The target was a monooxygenase.

Target sequence: MSSTEEQAFDYVGIALGRSVEGDALAEALAEGEGVELVPQASYWEVKARGRLRLDFEELSEATGLDVDSELIQVLMSTYYGRMVNTDEAILLFHDPLEAMEYM

Starting nanobody, numbered sequentially along the chain: QVQLVESGGGLAQAGGSLRLSCAASGRTFSIYIMAWFRQPPGKEREFVAAGSWDGDSTYYADSVKGRFTISRDNAKNTVYLQMNSLKPEDTAVYYCAAVDDSGGESSPLTPYWGQGTQVTVSS

The two are predicted to dock like this:
């Protein structure tokens, strides 16, 4: 396959610090379709092509934590993509036009 | 920093057409993603269509694909929504939005809204 496909610039993602809560979130997110978990020395990189959904209810059920936007944003050190914060989820989009749908 | 005024709304029959315009004033129009939203009676505002700052890319809600077309004329600081094959469920106040994406990846998007124009489609 071409190297261009392997280096696609359409990834979005977050960096979650290594902690009990950060590990739990990273593992829960990694169960999602198309979600890649990349271990790094001091954080987890959680990424997907095109878009990534951090659903509060699903993550709360999977982790046993009370997951909301505030908890996720405390635990993530950075992200890449265009972020939209809704009542139900944090969403990341590579294409800002697709993000408009949730504004 | 940008002001948006919609026009072209009105009454239409099902199967008819309308063309909405959104005139922008203020700072440079060509840096904004332009979008249309609508608020049907008794419902929350919903996305309709968006176009990139250069007009080369577009994105549509499933309910309007193939019927509505967004376009822009950067020389006139205007974005358009051509609405064809209108249905009664297209009845709504239509809002133009401008979104500054210059903050890039690690920044939230911030929309600027127009005041809206009413579209009413009767059977």
């Amino acid at each position: 396959m071409s190297s261009t496909e392997e280096q696609a610039f359409d990834y979005v993602g977050i960096a979650l610090g290594r902690s009990v809560e950060g590990d739990a979130l990273a593992e829960a997110l990694a169960e999602g379709e198309g979600v890649e978990l990349v271990p790094q020395a001091s954080y987890w990189e959680v990424k997907a092509r095109g878009r990534l959904r951090l659903d509060f209810e699903e993550l709360s059920e999977a982790t046993g934590l009370d997951v909301d936007s505030e908890l996720i944003q405390v635990l993530m050190s950075t992200y890449y993509g265009r972020m939209v914060n809704t009542d139900e989820a944090i969403l990341l989009f590579h294409d800002p036009l697709e993000a408009m749908e949730y504004m | 920093q940008v002001q948006l005024v919609e026009s072209g709304g009105g009454l239409a029959q099902a199967g008819g057409s309308l063309r909405l315009s959104c005139a922008a004033s203020g700072r440079t129009f060509s840096i904004y993603i332009m979008a249309w939203f609508r608020q049907p009676p008794g419902k929350e505002r919903e996305f309709v269509a968006a176009g990139s700052w250069d007009g080369d890319s577009t994105y549509y809600a499933d309910s309007v694909k193939g019927r509505f077309t967004i376009s822009r004329d950067n020389a006139k600081n205007t974005v358009y929504l051509q609405m064809n094959s209108l249905k009664p469920e297209d009845t709504a106040v239509y809002y133009c939005a401008a979104v500054d994406d210059s903050g890039g990846e690690s920044s939230p998007l911030t929309p600027y809204w127009g005041q809206g124009t009413q579209v009413t489609v009767s059977s």

Every structure and effect described here was predicted by computation, and none rests on a binding measurement.

The first trial changed the binder's leucine 109 to phenylalanine, in CDR3, where the leucine lay against target Arg82 and Met103. The substitution was predicted to boost binding and became the running best. The ring kept both partners and also reached target Pro96, Ala99 and Met100, probably covering more of this nonpolar helical face.

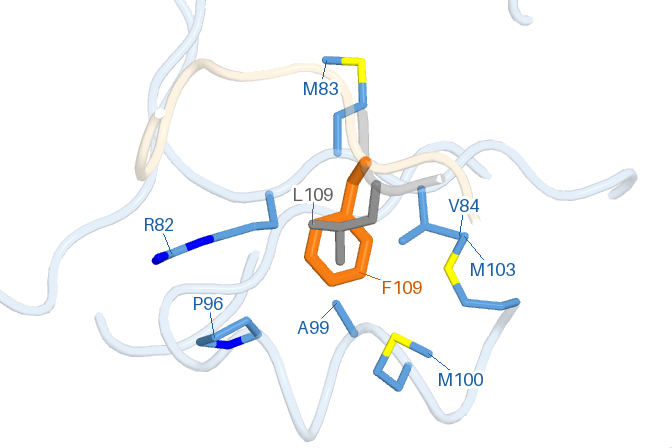
Leucine 109 to phenylalanine near target Arg82, Met100 and Met103, with the old side chain gray, the new one orange and target residues blue. Here and below, any dashes link polar atoms that lie close in one sampled model; the text counts only contacts that most of the models share.

Trial 2 combined isoleucine 33 to valine in CDR1 with proline 108 to valine in CDR3. The isoleucine touched target Pro96 and Met100, while the proline had no steady partner. The pair ranked higher and was kept. Val33 retained Met100, Val108 met target Met83, and binder Ser107 formed backbone hydrogen bonds with target Gly81 and Met83. Removing the rigid proline may have let the loop pair with the target's strand, although neither substitution was tested alone.

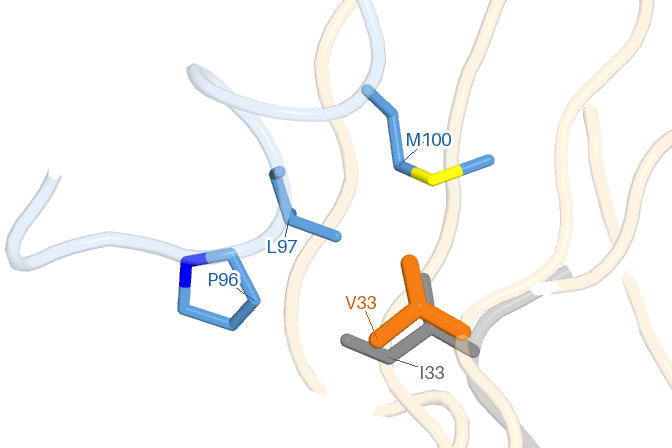
Isoleucine 33 to valine beside target Pro96, Leu97 and Met100.

Trial 3 introduced serine 57 to tryptophan in CDR2 and valine 108 to tyrosine. The serine only grazed target Leu97, and the valine rested on Met83. This variant was expected to be a much weaker binder and was discarded. It could not be placed reliably on the target, so crowding by either ring remained a conjecture.

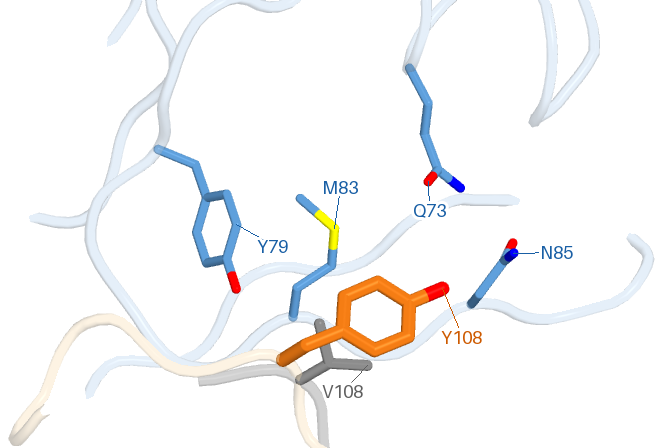
Valine 108 to tyrosine near target Tyr79, Met83 and Asn85.

Trial 4 altered CDR3 with glycine 103 to lysine, glutamate 105 to tyrosine, serine 107 to threonine and phenylalanine 109 to leucine. The glycine had no lasting contact, the glutamate bonded to target Gly81, Arg82 and His94, the serine paired with the strand, and the phenylalanine covered the helix. The variant ranked about level, leaving the running best unchanged. Tyr105 traded the polar bonds for contact with target Tyr80, and Leu109 gave up Ala99 and Met100. Backbone pairing persisted at binder positions 107 and 109, perhaps explaining the tolerance.

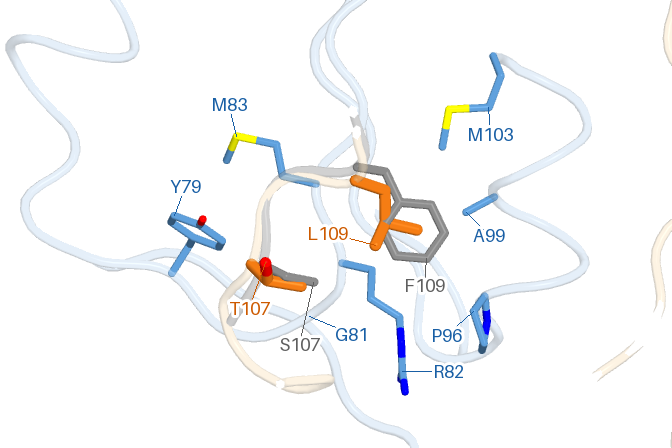
Phenylalanine 109 to leucine and serine 107 to threonine near target Gly81, Arg82 and Met83.

Trial 5 brought together alanine 35 to asparagine in CDR1, aspartate 101 to glutamate, glutamate 105 to leucine and serine 107 to phenylalanine. The alanine touched target Met100, both acids formed salt bridges with Arg82, and the serine bonded to Gly81 and Met83. The set was predicted to diminish binding sharply and was dropped. The binder's new Glu101 kept its salt bridge, but positions 105, 107 and 109 lost their backbone pairing with the target, suggesting a displaced loop.

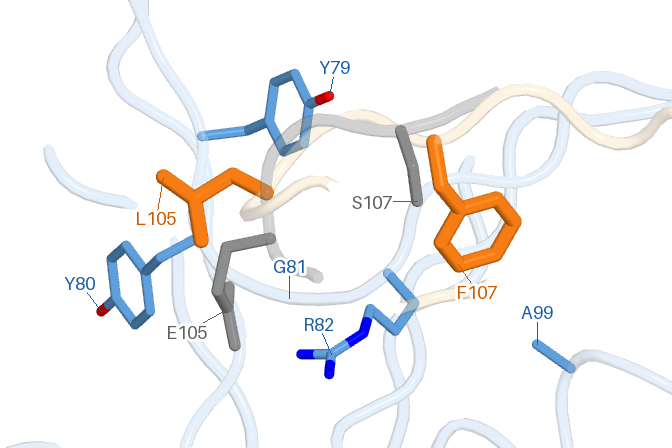
Glutamate 105 to leucine and serine 107 to phenylalanine near target Tyr79 and Arg82, with the old binder laid onto the new pose.

In trial 6, glycine 51 to serine accompanied aspartate 101 to tryptophan. The glycine, in CDR2, scarcely reached target Leu97, whereas the aspartate paired with Arg82 and touched Pro96. The result ranked far lower and was set aside. Tryptophan touched both of the aspartate's partners but could not complement the arginine's charge, and binder Ser107 lost its strand bonds. Either loss may have mattered.

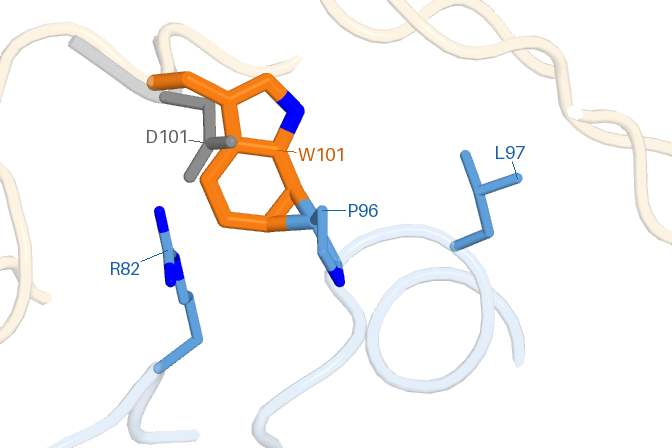
Aspartate 101 to tryptophan beside target Arg82 and Pro96.

Trial 7 paired glutamate 105 to glutamine with phenylalanine 109 to aspartate. The glutamate held target Gly81, Arg82 and His94, and the ring lay between Arg82 and the helix. A much weaker binder was expected, and the running best stood. Asp109 made no steady contact, Gln105 shifted to target Tyr79, and the strand pairing disappeared. A short, charged side chain probably suited the methionine-rich surface poorly.

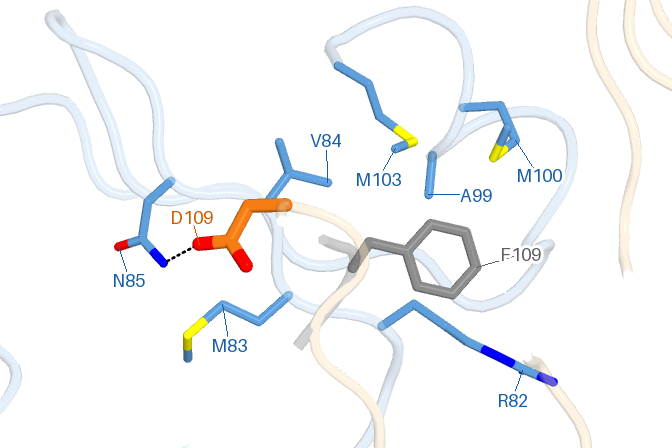
Phenylalanine 109 to aspartate near target Arg82, Met100 and Met103.

Trial 8 comprised glycine 51 to asparagine, serine 57 to histidine, phenylalanine 109 to leucine and proline 111 to leucine. The glycine and serine skirted target Leu97, while the phenylalanine and proline shared target Met103. The combination ranked far lower and was rejected. Leu111 still touched Met103, but Leu109 lost its Met83 bond, and binder Val33, Ala35 and Ala50 all left target Met100. Since Leu109 had been tolerated in trial 4, the other substitutions were likelier causes.

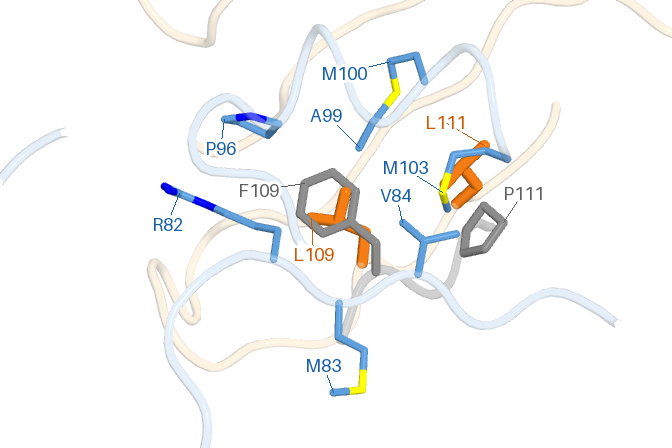
Phenylalanine 109 to leucine and proline 111 to leucine near target Met83, Met100 and Met103.

Trial 9 tested threonine 58 to tryptophan, aspartate 101 to isoleucine, serine 106 to histidine and serine 107 to proline. Thr58 and Ser106 touched the target only lightly, Asp101 paired with its Arg82, and Ser107 bonded to its strand. These changes were predicted to diminish binding greatly and were not kept. No dependable pose emerged, but isoleucine cannot form a salt bridge and proline lacks a backbone amide hydrogen, both plausible liabilities.

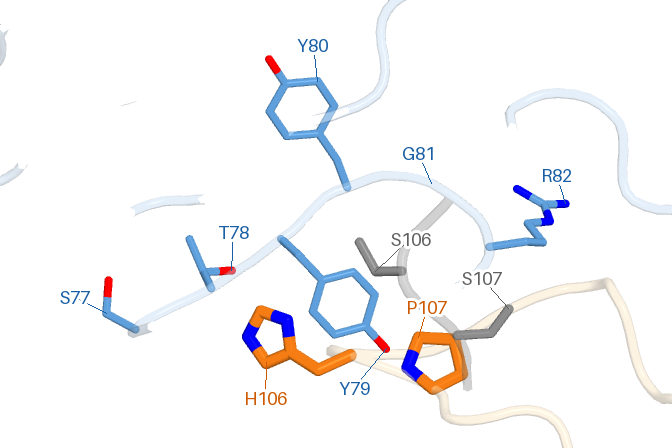
Serine 107 to proline and serine 106 to histidine near target Tyr79, Gly81 and Arg82.

Trial 10 made the substitutions glycine 103 to lysine, glutamate 105 to aspartate, phenylalanine 109 to leucine and threonine 110 to isoleucine. The glycine and threonine lacked steady partners, the glutamate bonded to target Gly81, Arg82 and His94, and the ring covered the helix. Expected to be a stronger binder, this design became the running best. Asp105 touched target Tyr80 and bonded to the Gly81 backbone, Leu109 kept its Met83 bond, and binder Val99 reached target Met103. Lys103 and Ile110 formed no steady contacts, and the source of the gain was unclear.

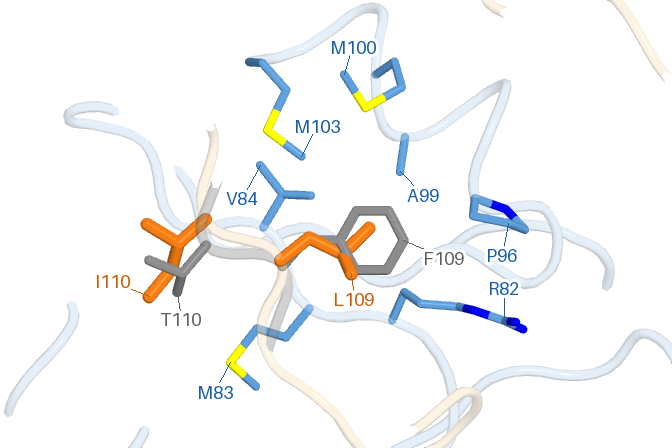
Phenylalanine 109 to leucine and threonine 110 to isoleucine near target Arg82, Met83 and Met103.

Trial 11 joined tyrosine 59 to methionine in CDR2 with aspartate 105 to methionine. The tyrosine lay on target Leu97, Glu98 and Glu101, hydrogen bonding to the last, and the aspartate touched Tyr80 and Gly81. The pair was predicted to boost binding and was carried forward. Met59 kept the same neighbors without the hydrogen bond. Met105 spread across target Tyr80, Gly81, Arg82 and His94 and paired with the Gly81 backbone. Its long, flexible chain may have filled this site better, though its contribution was not isolated.

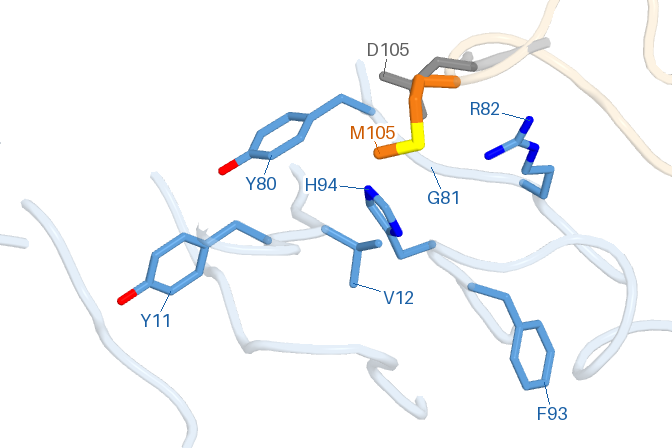
Aspartate 105 to methionine among target Tyr80, Gly81, Arg82 and His94.

Trial 12 involved valine 33 to isoleucine, glycine 104 to serine, valine 108 to alanine and leucine 109 to phenylalanine. Val33 touched target Pro96 and Met100, the Gly104 backbone bonded to Arg82, Val108 brushed the strand, and Leu109 met Arg82, Val84 and Met103. The variant ranked far lower and was abandoned. Phe109 regained its broad helix contacts, but binder Ala50, Val99 and Met105 lost target Met100, Met103 and Arg82, respectively. The ring's earlier benefit may have depended on its surroundings, or been outweighed here.

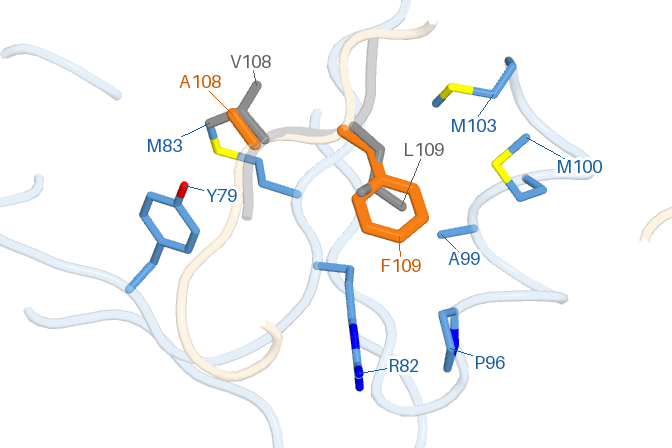
Leucine 109 to phenylalanine and valine 108 to alanine near target Tyr79, Arg82 and Met100.

Trial 13 coupled methionine 59 to lysine with serine 107 to threonine. The methionine rested on target Leu97, Glu98 and Glu101, and the serine's backbone bonded to Tyr79 and Met83. The design was expected to be a weaker binder and was not adopted. Lys59 gained a salt bridge with target Glu101, but Thr107 bonded to Gly81 instead of Tyr79, and binder Met105 lost Arg82 and its Gly81 bond. The loop's rearrangement may have outweighed the new charge pair.

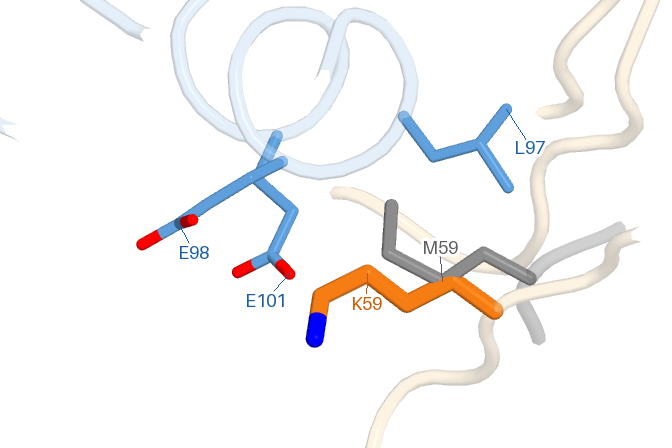
Methionine 59 to lysine beside target Leu97, Glu98 and Glu101.

In trial 14, methionine 105 to aspartate came with serine 107 to threonine. The methionine spanned target Tyr80, Gly81, Arg82 and His94, while the serine held Tyr79 and Met83. This pair ranked lower, so the running best remained. The shorter aspartate reached neither Arg82 nor His94, and Thr107 again switched to Gly81. Either change could have been responsible.

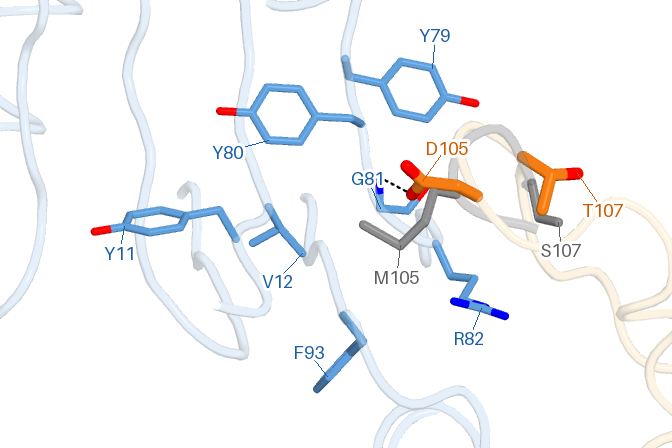
Methionine 105 to aspartate and serine 107 to threonine near target Tyr79, Tyr80 and Arg82.

Trial 15 took alanine 50 to methionine and proline 111 to tyrosine, residues that touched target Met100 and Met103, respectively. Together they were predicted to diminish binding severely and were discarded. The complex could not be modelled with confidence; possibly the larger side chains left too little room for the target's methionines.

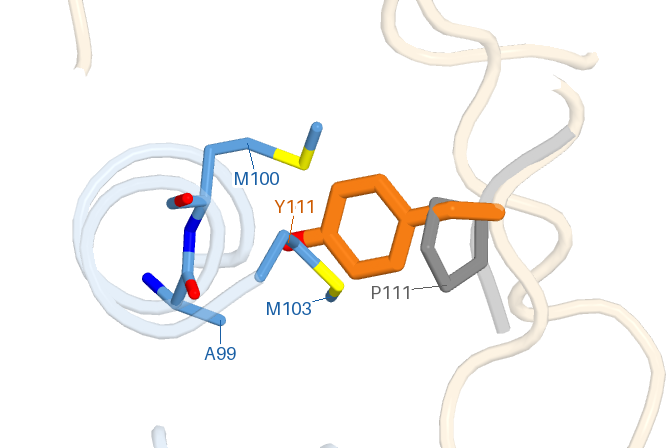
Proline 111 to tyrosine near target Met100 and Met103, with the variant laid onto the earlier design's pose.

Trial 16 tested serine 107 to threonine alone, where the serine's backbone bonded to target Tyr79 and Met83. The variant ranked lower and was dropped. Thr107 exchanged Tyr79 for Gly81, and binder Met105 lost Arg82 and its Gly81 bond. The branched side chain apparently shifted the loop at Met105's expense, which could also account for the outcomes of trials 13 and 14. When threonine was tolerated in trial 4, position 107 already paired with Gly81 and Met105 was absent.

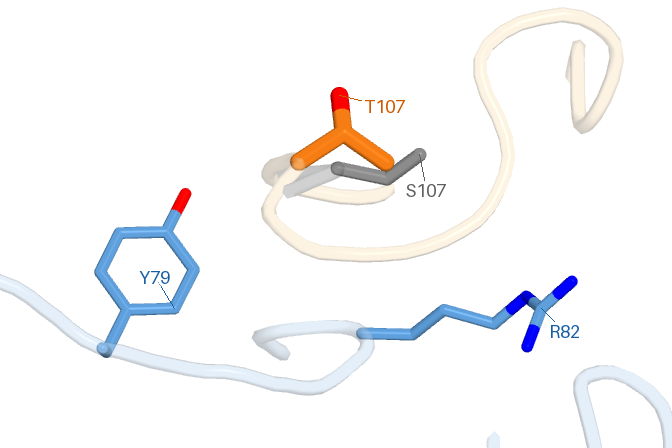
Serine 107 to threonine beside target Tyr79 and Arg82.

Trial 17 combined valine 33 to alanine with serine 57 to phenylalanine. The valine sat against target Pro96 and Met100, and the serine was at the fringe of Leu97. The outcome was expected to be a much weaker binder and was rejected. Ala33 hardly reached the helix, Phe57 added no firm contact, and binder Phe47 and Ala50 lost target Met100. Looser packing around that methionine was a plausible cause.

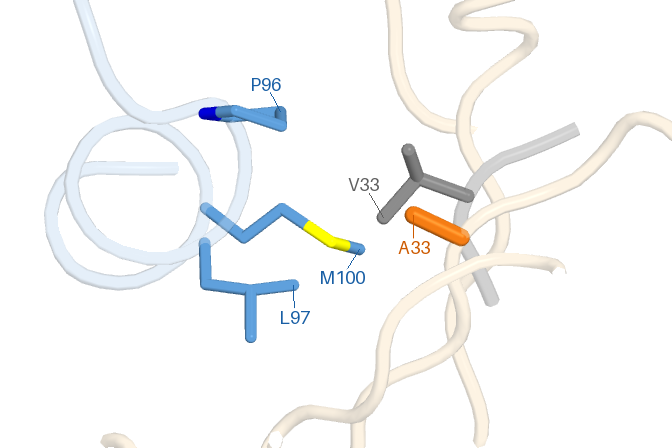
Valine 33 to alanine near target Pro96, Leu97 and Met100.

The design from trial 11 was the overall best, ranking far higher than the start with a confidently predicted interface. It carried the new residues Val33, Met59, Lys103, Met105, Val108 and Ile110, with position 109 back at leucine.

Final sequence: QVQLVESGGGLAQAGGSLRLSCAASGRTFSIYVMAWFRQPPGKEREFVAAGSWDGDSTMYADSVKGRFTISRDNAKNTVYLQMNSLKPEDTAVYYCAAVDDSKGMSSVLIPYWGQGTQVTVSS

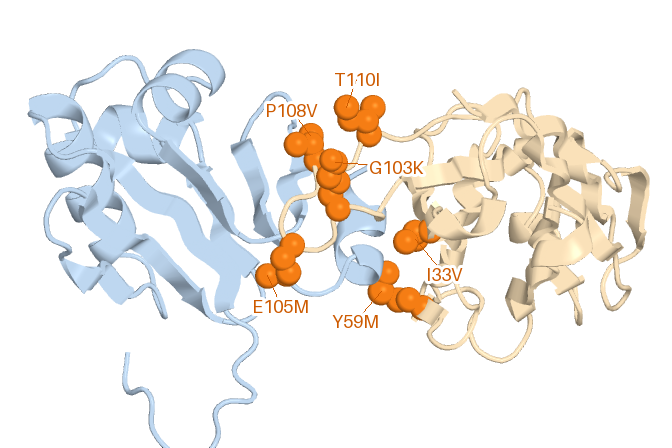
The final complex, with the target pale blue, the binder pale orange and side chains differing from the start as orange spheres.

The predictions favored a binder that enclosed the target's helical Met100 and Met103 in nonpolar side chains: Val33, Ala50, Val99, Leu109 and Pro111, supported by framework Phe37, Phe47 and Trp113. Binder Met59 covered target Leu97, Glu98 and Glu101 without needing a polar bond. Along target Tyr79 to Met83, they favored backbone hydrogen bonds from CDR3, with methionine at 105, serine at 107, valine rather than proline at 108, and leucine or, in some settings, phenylalanine at 109. Binder Asp101 supplied the charge opposite target Arg82. The patterns to avoid, mostly inferred from combined substitutions, were losing that acid, placing a charge at 109, shrinking position 33, adding bulk at 50, 57 or 111, and disturbing the strand pairing at 107.